# Minibinder variants against a SpoIIAA-like protein

The target was a SpoIIAA-like protein from Flavobacteriaceae.

Target sequence: MRFEESIYFSLLPHNKLEFSFGNYYLFDNFVISELHEGIHFDWDKILEVIGALIDYYGEQIEIAYISNRVDSYSLEPQLWHKFHEEFDFIVAIATVAYNDFGYYTASIEKQFAQISLKRCEELPEAMDWVKNLKEFRRN

Starting design, an 87-residue minibinder: MSELKELLEEFLEIRDRLTPRELLMAMYYLITTFYALLPGEVFTEEEIKRMREIHEAAQRGEMSYEEAVEKLEEMIEQMKEFVKENS

Folding the sequences together gives this model.
């Protein structure tokens, strides 16, 4: 389900960033992304998002990233390698997939991810996983 | 190798249930994964560049998703042959 259709929309404080290619919902230590149907999430778009996240969080705060794949989009999977070489403030990724395409592409992306990556079937599952991450439970 | 074989087999199992747009995107994912993990062994750099151009043309509406899928089918067959010969 879309984040704005979930109970979390009214229950959890957040800020919204709107891009031409998708929406981001910013929380204290995680984000939810909902990219638009059919877009190709290339490096230029990734850099635009990363710049906005650094402006909002600063480089010192570690965050989790929830990719809520209500709509189907693509990226070049090897960009995960380039991403991990250049940025380290995203410490865990959850993907929420709802169809065969979403499940398949998430499994491919997991091959390239160098950090914790969890495939989820619903948004609450991803939210719970982020809440209990070892990376955030220091001590 | 077994991970690439499994990814190809999963693609072949699900492809008939994908929309033309999703099918093109899944082909893009699979082809680029083979190239990234086996550079130069299945596809040349020129073949990958042409595949990206086809994908971009479809993204811009200059080619239908169905036409783009048809143009990339031979690359799927190349992956199938490679996996068969190296299994």
């Amino acid at each position: 389900m879309r984040f704005e259709e979930s109970i979390y929309f009214s229950l959890l404080p957040h800020n919204k960033l709107e891009f031409s290619f998708g929406n981001y919902y910013l929380f204290d230590n995680f984000v939810i992304s909902e990219l638009h149907e059919g877009i190709h999430f290339d490096w230029d778009k990734i850099l635009e998002v990363i710049g906005a996240l650094i402006d909002y969080y600063g480089e010192q705060i570690e965050i989790a990233y929830i990719s809520n794949r209500v709509d189907s989009y693509s990226l070049e999977p090897q960009l995960w390698h380039k991403f991990h070489e250049e940025f380290d403030f995203i410490v865990a990724i959850a993907t929420v997939a709802y169809n065969d395409f979403g499940y398949y592409t998430a499994s491919i992306e997991k091959q390239f991810a160098q950090i914790s990556l969890k495939r989820c079937e619903e948004l609450p599952e991803a939210m719970d996983w982020v809440k209990n991450l070892k990376e955030f439970r220091r001590n | 190798m077994s991970e690439l074989k499994e990814l190809l087999e999963e693609f072949l199992e699900i492809r008939d249930r994908l929309t033309p747009r999703e099918l093109l995107m899944a082909m893009y994912y699979l082809i680029t994964t083979f190239y990234a993990l086996l550079p130069g062994e299945v596809f040349t750099e020129e073949e990958i560049k042409r595949m990206r151009e086809i994908h971009e043309a479809a993204q811009r509406g200059e080619m239908s998703y169905e036409e783009a899928v048809e143009k990339l089918e031979e690359m799927i067959e190349q992956m199938k042959e490679f996996v068969k010969e190296n299994s």

The site on the target combined a largely hydrophobic helical face (Phe101, Tyr104, Ile108 and Phe112) with more polar loops (Glu37 to His40 and Ser72 to Glu76). The binder met it with three helices, the second supplying most of the contacts. All structures and outcomes here were computed, and none was confirmed by experiment.

## Candidate 1: E22K/A26P

In binder helix 2, Glu22 hydrogen-bonded to target Ser72 and touched Phe101, while Ala26 lay against target Phe101 and Tyr104. The double mutation brought a large predicted loss against the starting design. No reliable binding arrangement emerged, so there were no new contacts to read. Proline may have distorted the helix, but its effect could not be separated from the charge reversal.

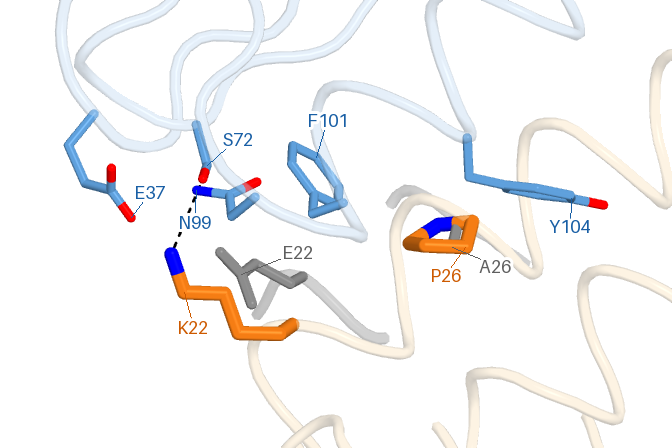
E22K/A26P near target Ser72, Phe101 and Tyr104, with old side chains gray, new ones orange and target residues blue. Only one of the repeated predictions is pictured each time, with dashes for its possible hydrogen bonds; the discussion ignores those that don't recur across predictions.

## Candidate 2: Y29A

Tyr29, in binder helix 2, contacted target Ser74, Leu75, Pro77, Thr105, Ile108 and Glu109, hydrogen-bonding to Glu109 and the Leu75 backbone. Alanine outperformed it in silico, giving the best design so far. Ala29 kept only target Pro77, while binder Leu7 gained target Ser107 and Gln111. The ring may have been crowded between the target's loop and helix, costing more than its hydrogen bonds returned.

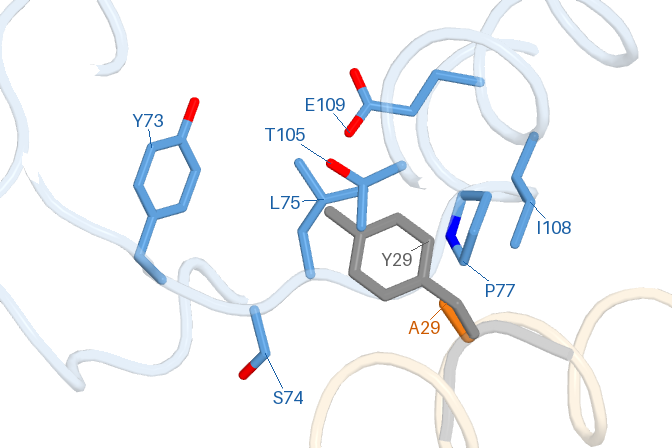
Y29A beside target Leu75, Pro77, Ile108 and Glu109.

## Candidate 3: A26F

Phenylalanine replaced binder Ala26, whose methyl group faced target Phe101 and Tyr104. The candidate was inferior by the score to the best design so far. Phe26 additionally reached target Thr105 and Ile108, but target Tyr104 lost its hydrogen bond with binder Leu7 and its contact with binder Phe11. The added bulk probably pushed helix 1 away.

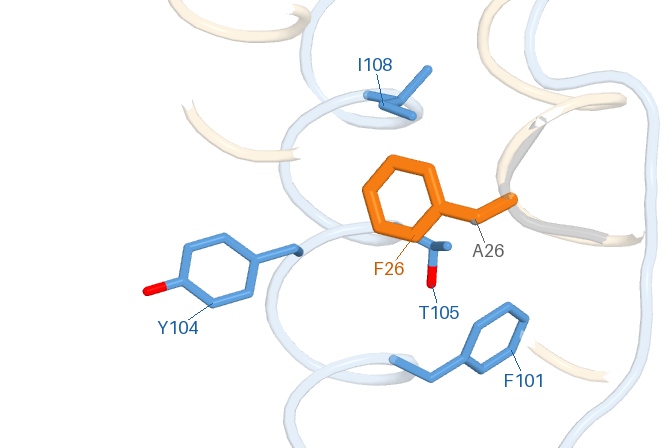
A26F among target Phe101, Tyr104, Thr105 and Ile108.

## Candidate 4: L8F/Y28F

Leu8, in binder helix 1, only grazed target Tyr104. Tyr28, in helix 2, rested on target His40 and Glu76 and hydrogen-bonded to the latter. Mutating both left the prediction essentially unchanged, and neither mutation was kept. Phe8 stayed peripheral, and Phe28 held both contacts without the hydrogen bond, suggesting that the hydroxyl was dispensable.

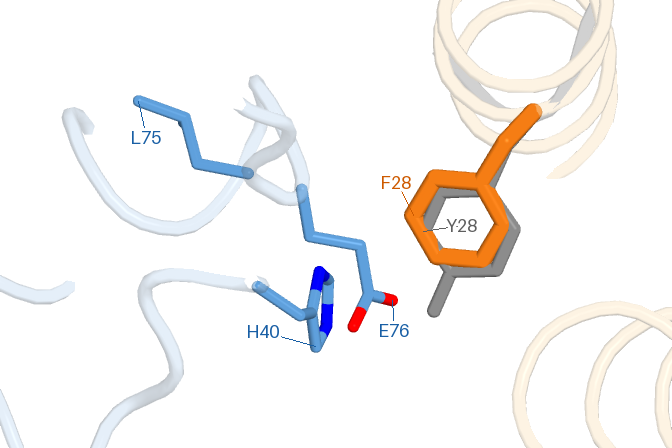
Y28F with target His40, Leu75 and Glu76.

## Candidate 5: R21Q/T33M

Along binder helix 2, Arg21 formed a salt bridge with target Glu37 and touched Gly38, while Thr33 met target Phe112. The pair produced a predicted gain and joined Y29A in the best design so far. Gln21 made little contact, whereas Met33 spread across target Ile108, Gln111 and Phe112, and binder Ala29 eased off target Pro77. Broader hydrophobic packing or removal of the long arginine could have helped, and this comparison could not tell which.

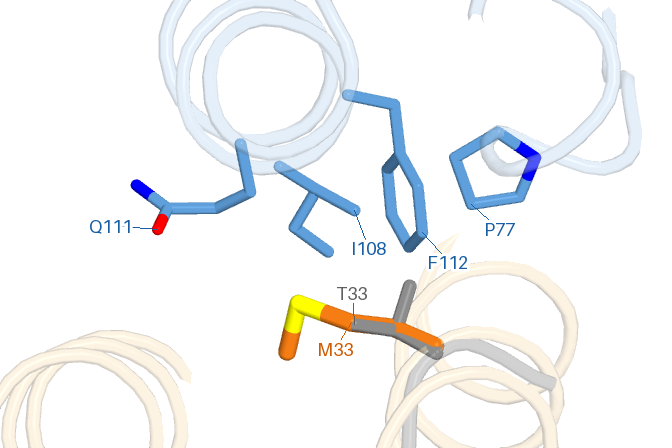
T33M facing target Ile108, Gln111 and Phe112.

## Candidate 6: M25Q

Met25, in binder helix 2, lay across target Ser72, Tyr73, Ser74 and Phe101. With glutamine there, the design underperformed in silico. Gln25 hydrogen-bonded to target Ser74 and still touched Phe101, but gave up Ser72 and Tyr73. The new bond probably did not repay the lost packing and the cost of taking an amide out of water.

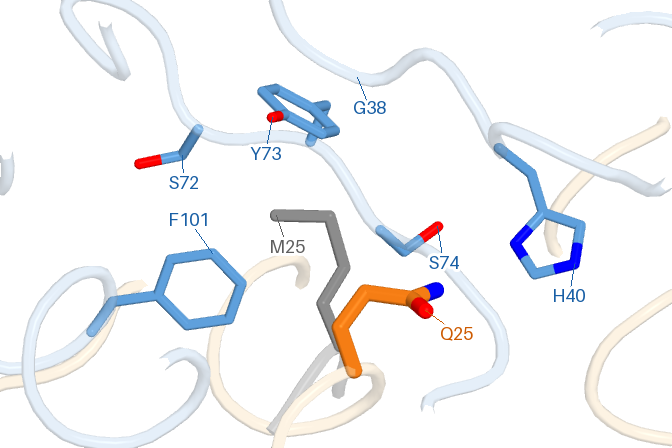
M25Q alongside target Ser72, Tyr73, Ser74 and Phe101.

## Candidate 7: E22S

This mutation shortened binder Glu22, which hydrogen-bonded to target Ser72 and leaned on Phe101. The candidate scored about level with the best design so far and was not adopted. Ser22 retained only target Phe101, so the hydrogen bond and negative charge appeared to contribute little.

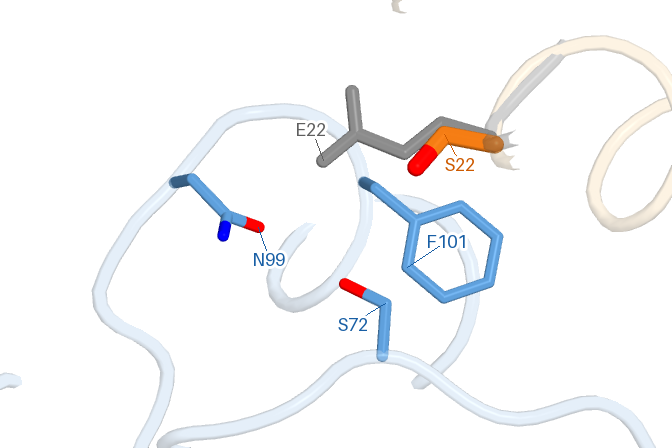
E22S near target Ser72, Asn99 and Phe101.

## Candidate 8: R52L

Arg52 reached from binder helix 3 to form a salt bridge with target Glu76. A predicted loss followed its replacement by leucine. Leu52 found no lasting contact, and binder Tyr28 also lost its hydrogen bond to target Glu76. Arginine likely both balanced that carboxylate's charge and held it in position.

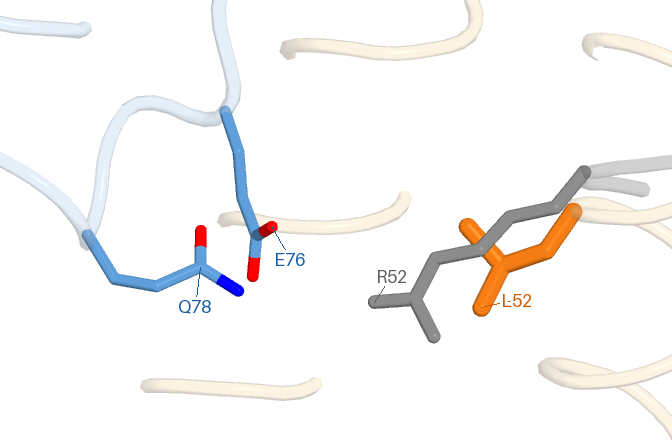
R52L with target Glu76 and Gln78.

## Candidate 9: A29P

In the best design so far, binder Ala29 only brushed target Pro77 and Ile108. Proline was inferior by the score. It sat more closely against both, although binder Glu22 lost its hydrogen bond to target Ser72. Proline cannot donate a backbone hydrogen bond, so strain within helix 2 probably outweighed the added packing.

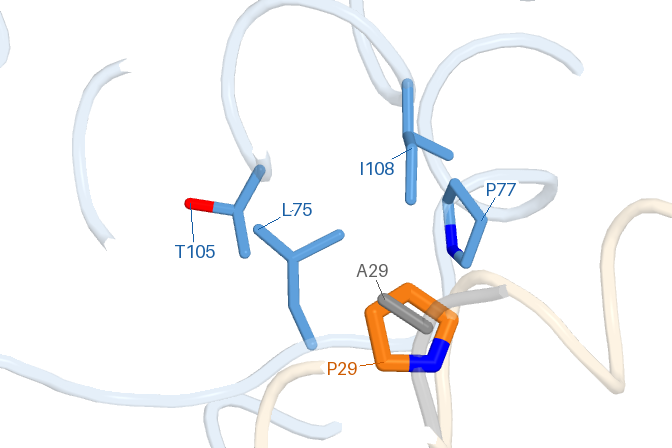
A29P beside target Leu75, Pro77, Thr105 and Ile108.

## Candidate 10: L18F

Leu18, in the loop between the binder's first two helices, touched target Asp100 and Phe101. Phenylalanine made no appreciable difference in silico and was not carried forward. Phe18 added target Tyr104, while binder Ile14 lost target Asp100. The loop seemed to have room for a ring, with gains and losses roughly cancelling.

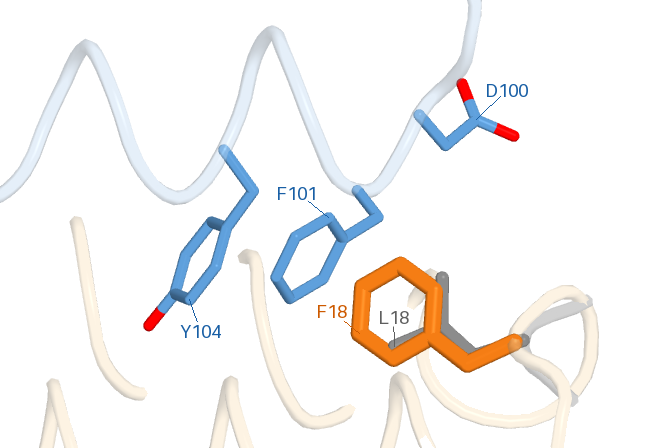
L18F near target Asp100, Phe101 and Tyr104.

## Candidate 11: A29Y

Tyrosine was restored in place of binder Ala29, which scarcely reached target Pro77 and Ile108. The predicted loss was large. Tyr29 recovered its original contacts, including the hydrogen bonds to target Leu75 and Glu109. However, binder Arg52 lost its salt bridge to target Glu76, and binder Ala36 left target Gln78. As in candidate 2, the ring seemed to keep the rest of the interface from settling.

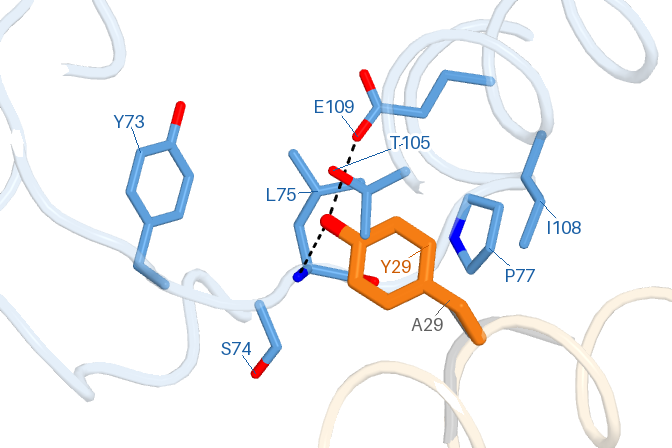
A29Y among target Leu75, Pro77, Ile108 and Glu109.

## Candidate 12: M25Q/Y28R

Binder Met25 covered target Ser72 to Ser74 and Phe101, while binder Tyr28 touched target His40 and hydrogen-bonded to Glu76. The double mutation was on a par with the best design so far, which stayed in place. Gln25 contacted target Tyr73, Ser74 and Phe101. Arg28 hydrogen-bonded to target His40 and took over the salt bridge to target Glu76 from binder Arg52. Binder Gln21 and Thr32 gained hydrogen bonds to target Glu37 and Glu76, respectively. Since M25Q alone had underperformed, Y28R apparently compensated, perhaps through this polar network.

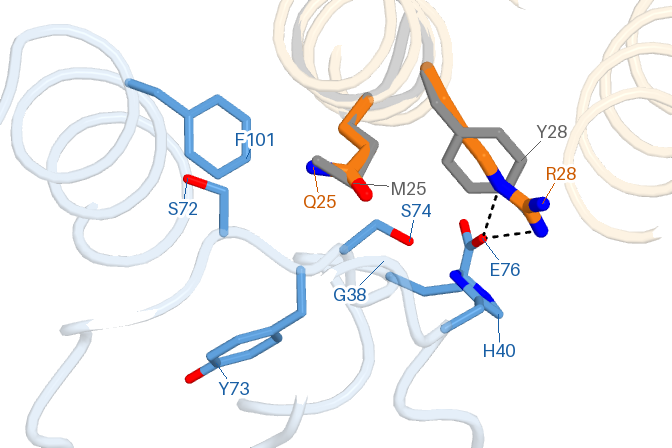
M25Q/Y28R with target His40, Tyr73, Ser74, Glu76 and Phe101.

## Candidate 13: M33A

Binder Met33 spanned target Ile108, Gln111 and Phe112. Trimming it to alanine gave neither a clear predicted gain nor a loss, and methionine was retained. Ala33 touched only target Phe112. The longer reach thus seemed unnecessary, hinting that candidate 5 owed its gain to R21Q or to the removal of threonine, a relatively poor helix former.

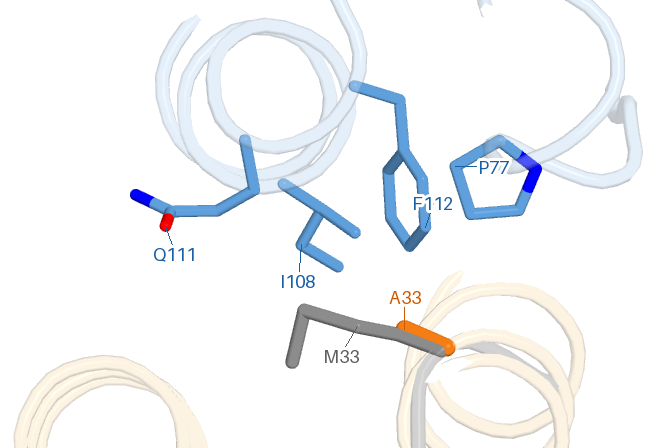
M33A facing target Ile108, Gln111 and Phe112.

## Candidate 14: L30K

Leu30, in binder helix 2, made only glancing contact with target Tyr104 and Ile108. The lysine variant underperformed in silico. Lys30 did lie against target Ile108, but placing a charge beside this hydrophobic face, with no salt bridge to the target, was probably costly.

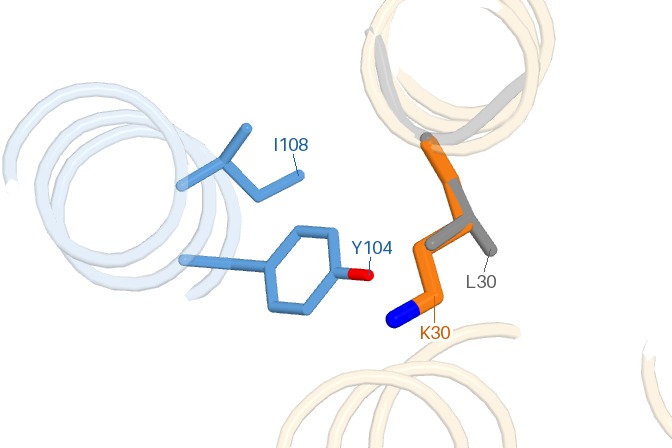
L30K near target Tyr104 and Ile108.

## Candidate 15: L30I

The same binder leucine, at the fringe of target Tyr104 and Ile108, was changed to isoleucine. The prediction held about steady, and leucine stayed. Ile30 was just as marginal at the interface, suggesting that hydrophobic character mattered more here than exact shape.

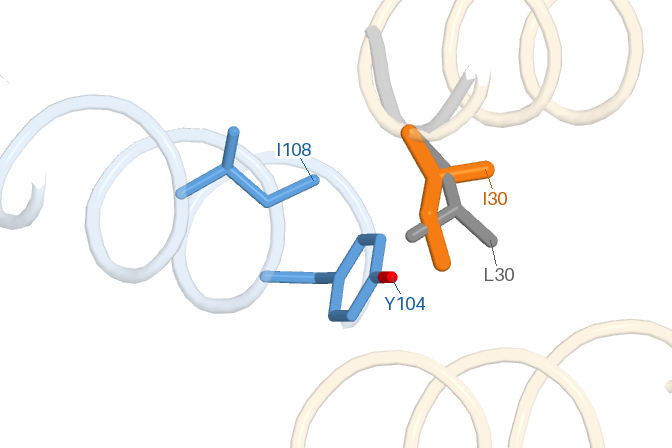
L30I near target Tyr104 and Ile108.

## Candidate 16: Y28H

Histidine replaced binder Tyr28, which lay against target His40 and Glu76 and hydrogen-bonded to the latter. The candidate was superior by the score and became the best design so far. His28 kept the packing and hydrogen bond with target Glu76, which binder Thr32 now also touched. Neither His28 nor binder His55 rested on target His40. The smaller polar ring may have let helix 2 fit better around target Glu76, although the contacts alone did not settle the cause.

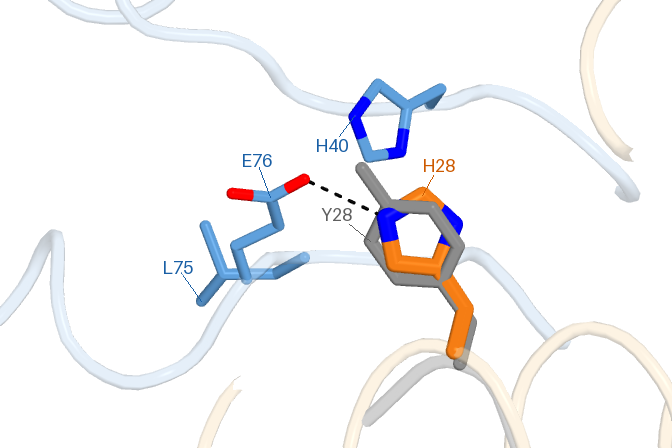
Y28H with target His40, Leu75 and Glu76.

## The best design and what the target wanted

Candidate 16, carrying R21Q/Y28H/Y29A/T33M, was the best overall. It far outperformed the starting design in silico, and its interface was predicted with confidence.

Final sequence: MSELKELLEEFLEIRDRLTPQELLMAMHALITMFYALLPGEVFTEEEIKRMREIHEAAQRGEMSYEEAVEKLEEMIEQMKEFVKENS

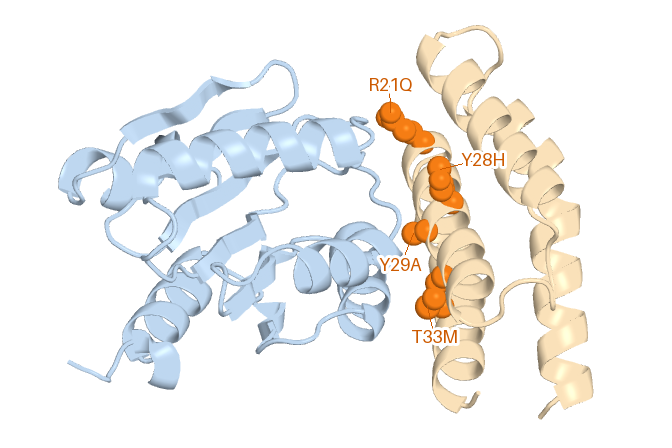
The final complex, with the target pale blue, the binder pale orange and side chains that differ from the start as orange spheres.

The predictions favored a mostly hydrophobic surface against the target's helical face. Binder Leu7, Phe11, Ile14, Leu18 and Ala26 covered target Phe101, Tyr104 and Ile108, while binder Met33, Ala36 and Leu37 gathered around target Phe112. Within binder helix 2, the preference was for small alanines at 26 and 29, methionine over glutamine at 25, and a nonpolar residue at 30. Binder positions 18, 22 and 33 tolerated the single mutations tried.

At the polar loops, the predictions favored giving target Glu76 both a positive partner and a compact hydrogen-bonding one, supplied by binder Arg52 and His28. Binder Arg17 paired with target Asp100, and binder Gln59 with the backbone of target Gly38, though neither was varied.

The changes to avoid in the binder were proline within helix 2, aromatic bulk at 26 or 29, lysine at 30, and loss of the positive charge facing target Glu76. Extra contacts at one position were a poor guide to predicted binding when they came at the expense of contacts elsewhere.